Mutating a minibinder against a YwqK family antitoxin

The surface that the binder covered was largely a run of β-strands, with exposed aromatic rings among polar and charged side chains. It belonged to a YwqK family antitoxin from an Enterobacteriaceae toxin-antitoxin system, possibly just one domain of the protein. Nothing here was measured: every structure and every effect on binding was computed.

Target sequence: NGVLKQKHSYLNQKLEGPAFEYFPDGKIKGKYSYSKGTIVGTSTEYYSTGKIRGVYHRNNQGENDGTFEQYSEEGKLLSKATYKNGKQLSAQSWYENGHPKEESDR

Starting binder, 92 residues: SEEEARRRILEEIEQLVEQVRRILEELERNADKVSDQDEIFLRYYRFQYDSLVAELRASAGDASRAELERLRDQFRYLHRNLAPILERARAQ

Computed backbone of the complex, before any changes:
């Protein structure tokens, strides 16, 4: 409860450069990059154990571009979506046992 | 006047901040109603919201009108994108 939750950098009063999100115990919860106030590039989200929870990609305009993947704490792929210039091309989800969920692609 | 315009924009931002906060909190309380894909965006919008609130706190006292308008647009963007997620979650 007074523990640093986020750390940001600024250029000309806009979010710029690396940004971090933290769990209450101080471990990294998320790593992001800003350019001109917008999240760009690759962002990584973690579980409190340090295992990767998600990896997300955005183009230089801050639009979703590339893959958006989410993992279980055991490292199994639970969700994957692909984007091109902000538009979703596909999406899939799985149960932890590896069986695909009955969801339509979008 | 310029100062009156700034005050009106700040009031709008404060309303948007509260609206987005409430949506985020409702979705987070009802995470079992949020689809796998929407959950990815919910976490992303939560981070973005917290970042914008931090930016607002750091700059509102001396931000120009144009800077405040940009912040307002960013909170409007969050509200606009979170509203469909909330509607889908409520329909579950």

The binder leaned mainly on its second helix. Its I40 lay against target Y56, F68 and Q70, and its F47 against target Q6, E21, Y32, Y34 and I39, with polar contacts between and around them. The third helix contributed at the margin. Each mutant was made from, and compared with, the best design so far, the incumbent.

1. Under A to R at position 54, predicted affinity for the target went down. This helix 2 alanine had only grazed target H8 and Y10, and the mutant could not be placed reliably. A long, charged side chain may have been hard to fit beside those rings.

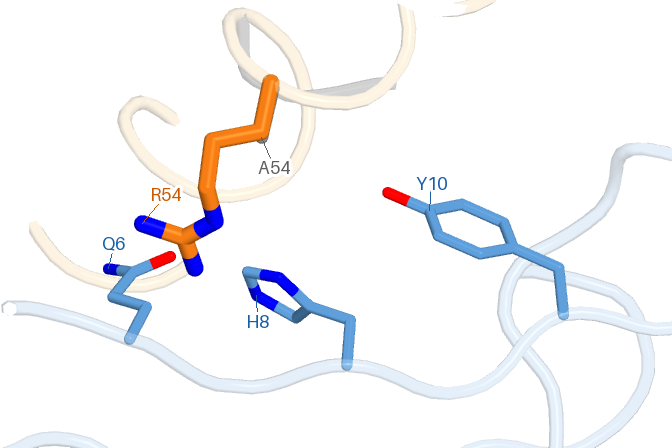
A to R at position 54, overlaid on the earlier pose, with the old side chain gray, the new one orange and target Q6, H8 and Y10 blue. Throughout, dashed lines are the polar contacts of just the one model drawn; some don't hold up in repeat predictions, and the text doesn't count them.

2. If I had to sum up R to V at position 43 with E to Q at position 67, the prediction was "worse". Binder R43 had formed a salt bridge with target E45 and hydrogen bonds to Y56 and Q70, whereas binder E67, on helix 3, merely brushed target Q13. No dependable complex emerged. I suspected the valine, which can make none of those polar bonds, but it was not tested alone.

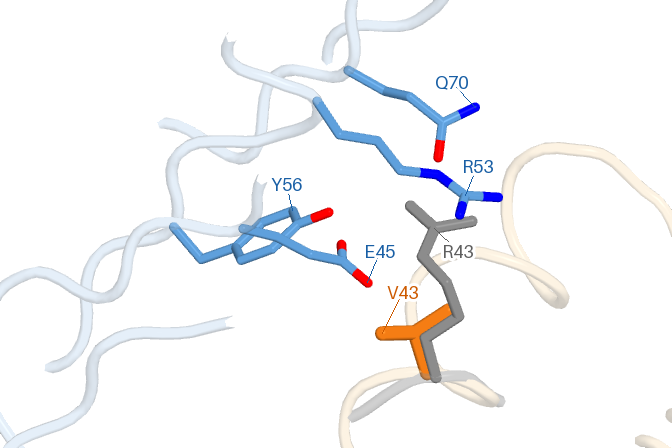
R to V at position 43, overlaid on the earlier pose beside target E45, R53, Y56 and Q70.

3. F to M at position 47 with E to W at position 55 was a predicted regression from the incumbent. Methionine took a flat ring away from target Y32 and Y34, while tryptophan added bulk where the glutamate had rested on target Y10. With the binder's placement uncertain, either could have been responsible.

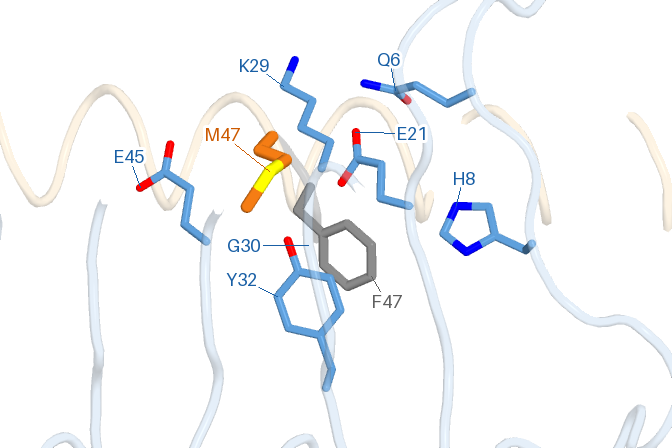
F to M at position 47, with target residues including Q6, E21 and Y32.

4. Under F to S at position 47 and D to Y at position 50, computed affinity held about steady, and the incumbent stayed. The phenylalanine's packing was gone, as was the aspartate's glancing contact with target Q6, and neither new residue engaged the target consistently. The binder sat differently, so this did not show that the ring was dispensable in the original arrangement. The contacts left the tie unexplained.

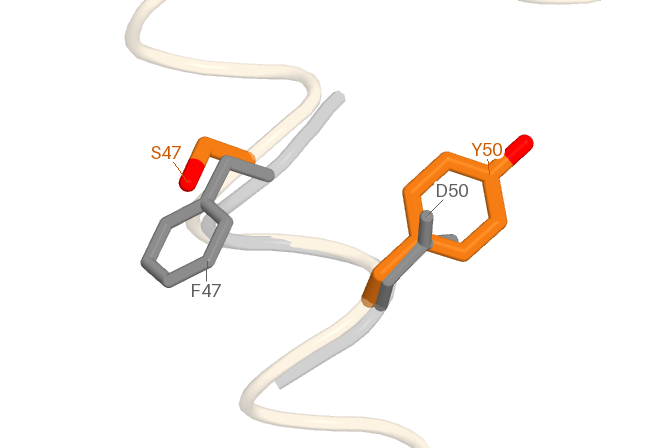
F to S at position 47 and D to Y at position 50, with the old binder overlaid on the new pose.

5. The one-word prediction for F to I at position 47 with Q to S at position 74 was "worse". Binder Q74 had reached from helix 3 to hydrogen-bond with the backbone of target G37. Serine may have been too short for that, and isoleucine a poor stand-in for a ring, but there was no trustworthy model in which to check.

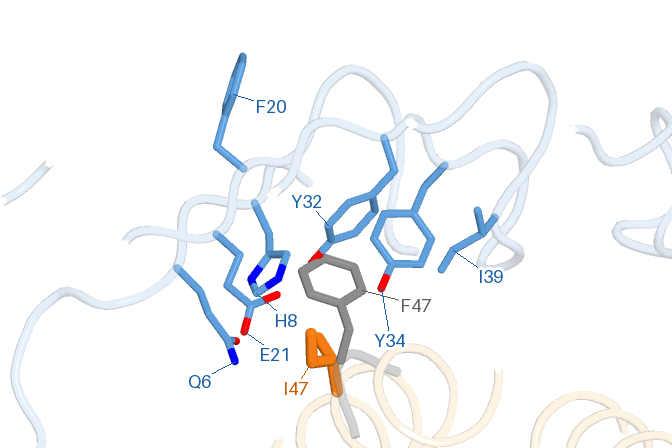
F to I at position 47, near target E21, Y32, Y34 and I39.

6. E to D at position 39 with F to M at position 47 was modelled as a step back from the incumbent, with no settled binding mode. Binder E39 had hardly met target R53. Since methionine at position 47 had now appeared in two losing mutants, the missing ring seemed the likelier cause.

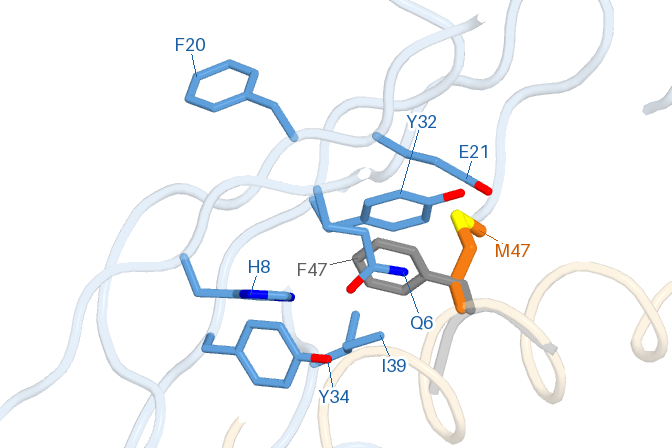
F to M at position 47, overlaid on the earlier pose near target F20, Y32 and Y34.

7. With Y to N at position 44 and F to Y at position 47, expected affinity fell. Binder Y44 had lain against target I39 and R58, which asparagine might not reach, and the new tyrosine added a hydroxyl at an already well-surrounded site. Both explanations remained guesses, as the mutant's contacts could not be assigned.

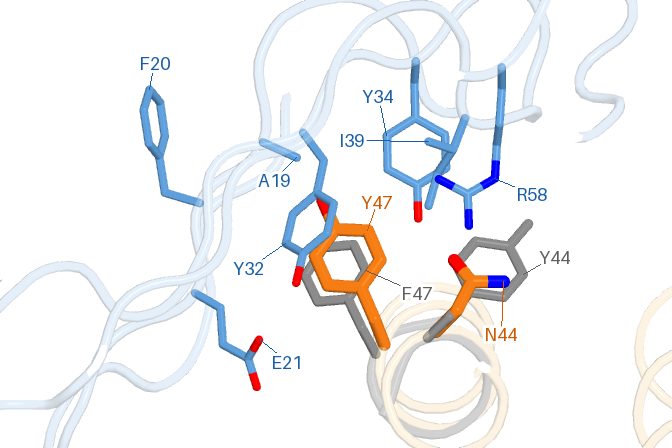
Y to N at position 44 and F to Y at position 47, overlaid on the earlier pose near target Y32, Y34, I39 and R58.

8. In a word, D to Q at position 36 with E to H at position 39 was predicted to be worse. The pair removed the acid that paired with target K101 and another close to target R53. Poorer charge complementarity was a plausible reason, although the resulting complex was too uncertain to confirm it.

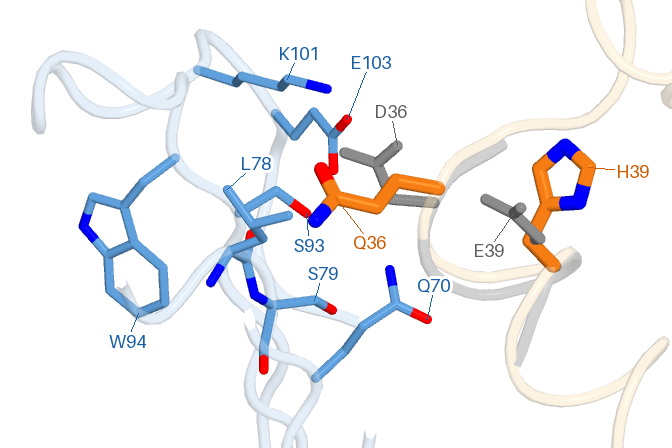
D to Q at position 36 and E to H at position 39, overlaid on the earlier pose near target Q70, S93 and K101.

9. Q to S at position 37 with S to Y at position 51 fell behind the incumbent in the prediction. Binder Q37 had hydrogen-bonded to target Q88, and binder S51 to target Q6, H8 and Y34. The mutant found no convincing seat, perhaps because one side chain became too short or the other too large.

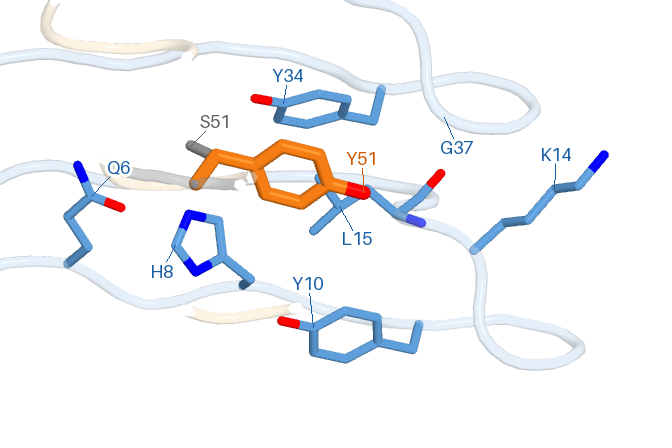
S to Y at position 51, overlaid on the earlier pose near target Q6, H8, L15 and Y34.

10. Under F to I at position 47 alone, modelled affinity dropped, and the binder's position became ill-defined. Here the effect belonged to a single residue. Hydrophobicity was apparently not enough: a β-branched side chain probably could not spread across target E21, Y32 and Y34 as the ring had.

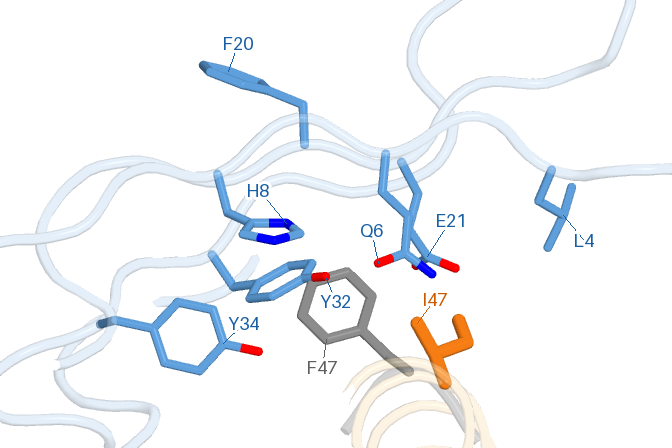
F to I at position 47, with target residues including F20, E21, Y32 and Y34.

11. My word for the computed effect of Q to E at position 37 with E to R at position 55 was "worse". The first put a negative charge on the hydrogen-bond partner of target Q88, and the second reversed the charge beside target Y10. Without a credible arrangement of the chains, I could not tell which mattered.

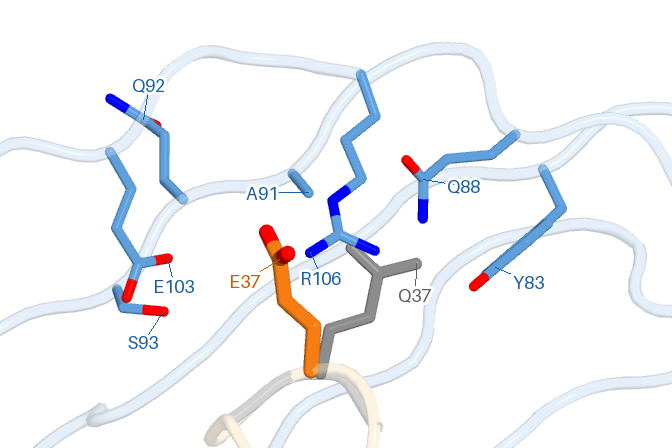
Q to E at position 37, overlaid on the earlier pose near target Y83, Q88 and E103.

12. Q to G at position 37 with R to Q at position 43 lost ground to the incumbent in the calculation, and gave no reliable geometry. Glycine has no side chain to offer target Q88 and tends to loosen helices, while glutamine cannot form a salt bridge with target E45. Both replacements of binder R43 had thus fared worse, though each had a companion mutation.

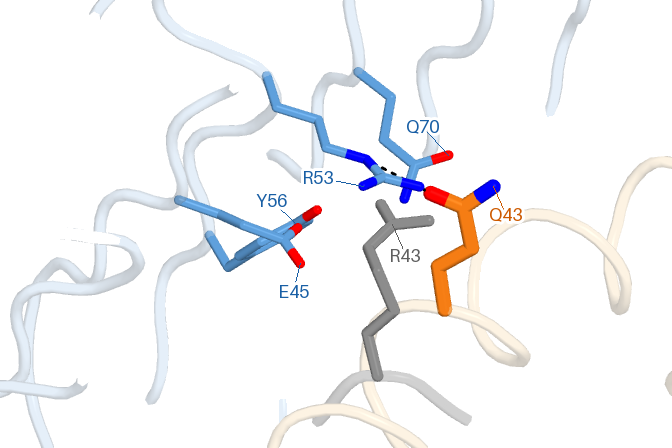
R to Q at position 43, beside target E45, R53, Y56 and Q70.

13. With F to S at position 41 and Y to N at position 44, predicted affinity declined. Binder F41 had covered target N64 and Y83, and binder Y44 target I39 and R58. Exchanging both rings for small polar groups presumably gave up too much buried surface, and where the mutant sat was left in doubt.

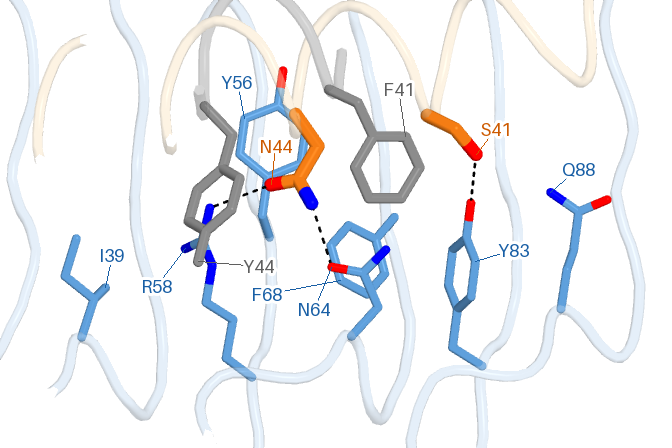
F to S at position 41 and Y to N at position 44, near target I39, R58, N64 and Y83.

14. Summed up briefly, Y to Q at position 44 with L to I at position 52 was predicted to be far better, and it became the incumbent. Where the tyrosine had leaned on target I39 and R58, glutamine hydrogen-bonded to R58 and rested against Y56. Binder Q48 picked up the packing on target I39. Neither residue at position 52 made lasting contact, so the visible changes pointed to Q44 without isolating it. An amide suits an arginine partner, and glutamine may have had the reach that asparagine lacked.

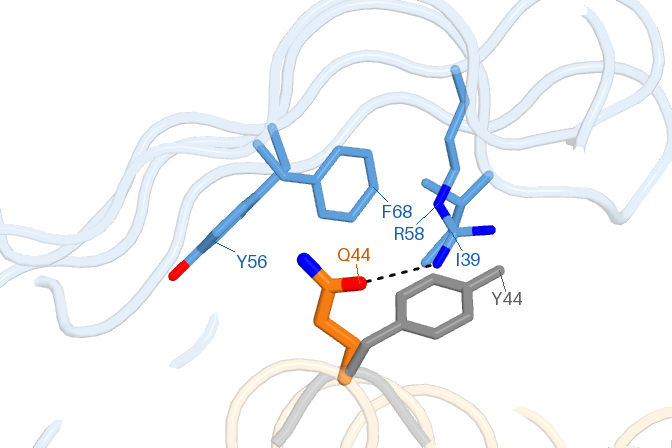
Y to Q at position 44, among target I39, Y56, R58 and F68.

15. F to S at position 47 was a large predicted regression from the new incumbent. Serine hydrogen-bonded to target E21 but surrendered the ring's broad packing. The binder shifted, breaking the hydrogen bonds from its R43 to target Q70 and from its S51 to target Y34. Fresh contacts with target S79, Y10 and T38 evidently did not compensate. The same serine had been tolerated in mutant 4, but with another mutation and a different binding mode.

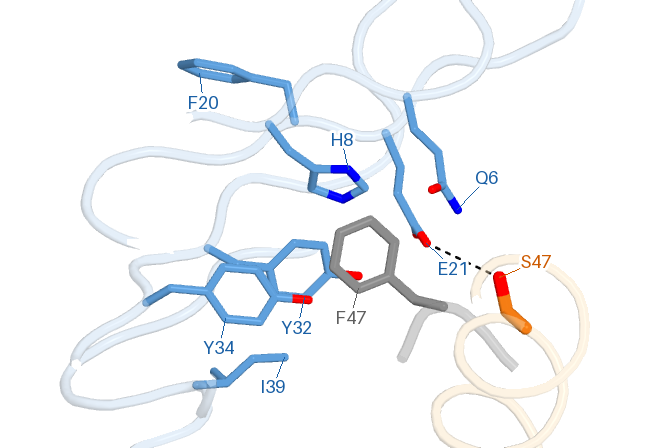
F to S at position 47, near target E21, Y32, Y34 and I39.

16. Under S to I at position 51, predicted affinity went up, and the mutation was carried forward. Serine's hydrogen bonds to target Q6, H8 and Y34 gave way to packing against Q6, H8 and L15. The binder shifted, bringing its Q37 onto target A81 and its I40 onto target F68, while its F47 and Q48 left target I39. I inferred that this site rewarded moderate nonpolar bulk, which is cheaper to take out of water than a hydroxyl. The earlier tyrosine may have been too big.

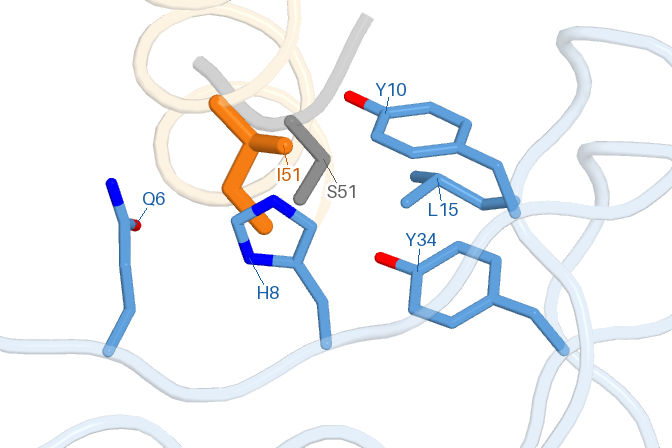
S to I at position 51, beside target Q6, H8, Y10, L15 and Y34.

17. The short verdict on A to L at position 58 was "far worse" in the prediction. The alanine had made no persistent contact, whereas leucine lay against target Q6, Y32 and Y34 with the binder in a different orientation. That was the patch binder F47 had originally occupied, so the leucine may have competed for it and drawn the helix into a poorer arrangement.

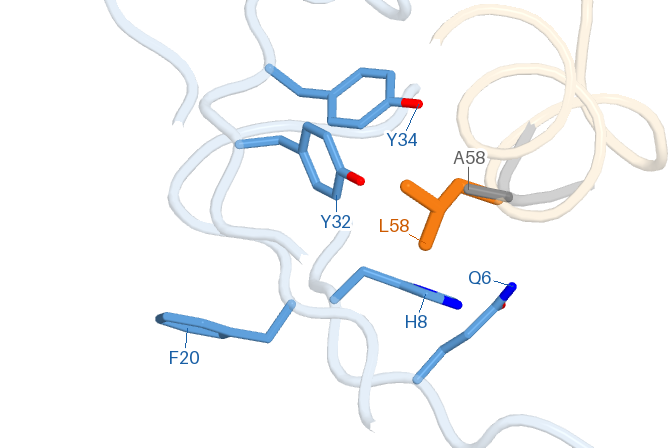
A to L at position 58, with the old binder overlaid on the new pose near target Q6, Y32 and Y34.

18. D to W at position 36 with E to P at position 55 was a computed improvement on the incumbent, and replaced it. The aspartate had made a salt bridge with target K101, a hydrogen bond to S93 and contact with R106; tryptophan instead lay across target S79, K80 and A81. Proline kept the glutamate's contact with target Y10. Binder Q37 traded target A81 and Y83 for a hydrogen bond to Q88, and binder I52 reached target L15. The broad indole plausibly suited the strand surface, but neither mutation was tried alone, and proline's tendency to bend a helix may also have mattered.

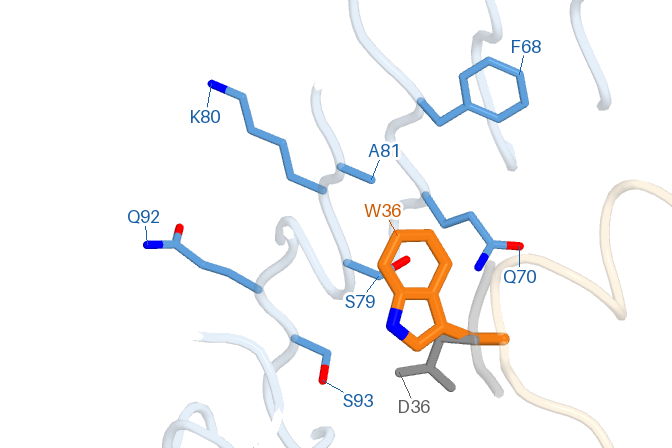
D to W at position 36, with target residues including S79, K80, A81 and S93.

The best design overall was mutant 18, predicted to bind far better than the start and modelled with a confident interface. It carried D to W at position 36, Y to Q at position 44, S to I at position 51, L to I at position 52 and E to P at position 55.

Final binder: SEEEARRRILEEIEQLVEQVRRILEELERNADKVSWQDEIFLRQYRFQYDIIVAPLRASAGDASRAELERLRDQFRYLHRNLAPILERARAQ

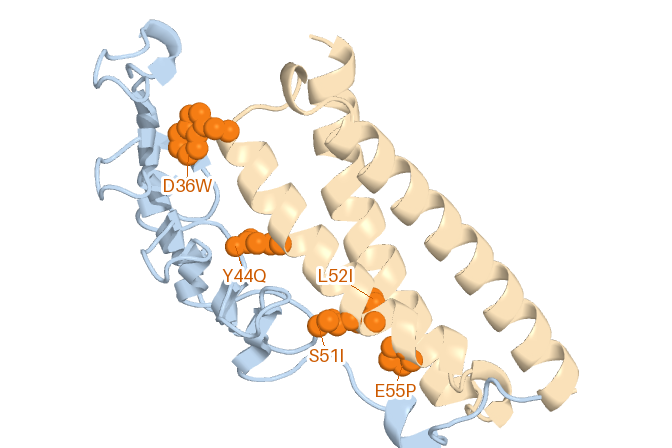
The final complex, with the target pale blue, the binder pale orange and the side chains that differ from the start as orange spheres.

The predictions favored a binder whose second helix alternated nonpolar packing with well-placed polar groups. At one end, binder W36 covered target S79 to A81, and binder I40 and F41 gathered around target F68. At the other, binder Q48, I51 and I52 converged on target L15, with a medium-sized aliphatic residue at position 51 the only gain traced to a single mutation. Between them, position 47 preferred phenylalanine, which finally lay against target A19, F20, E21 and Y32. The favored polar residues were glutamine at 37 for target Q88, arginine at 43 for target E45 and glutamine at 44 for target R58, although the evidence for each came from paired mutations. Helix 3 added support along target L11 to K14 and at T38.

The predictions argued most directly against serine or isoleucine at binder position 47 in this binding mode, and against leucine at 58 or arginine at 54, where alanine did better despite contributing little contact. More tentatively, they disfavored removing the charge at 43, shrinking 41 and 44 together, or placing a large ring at 51.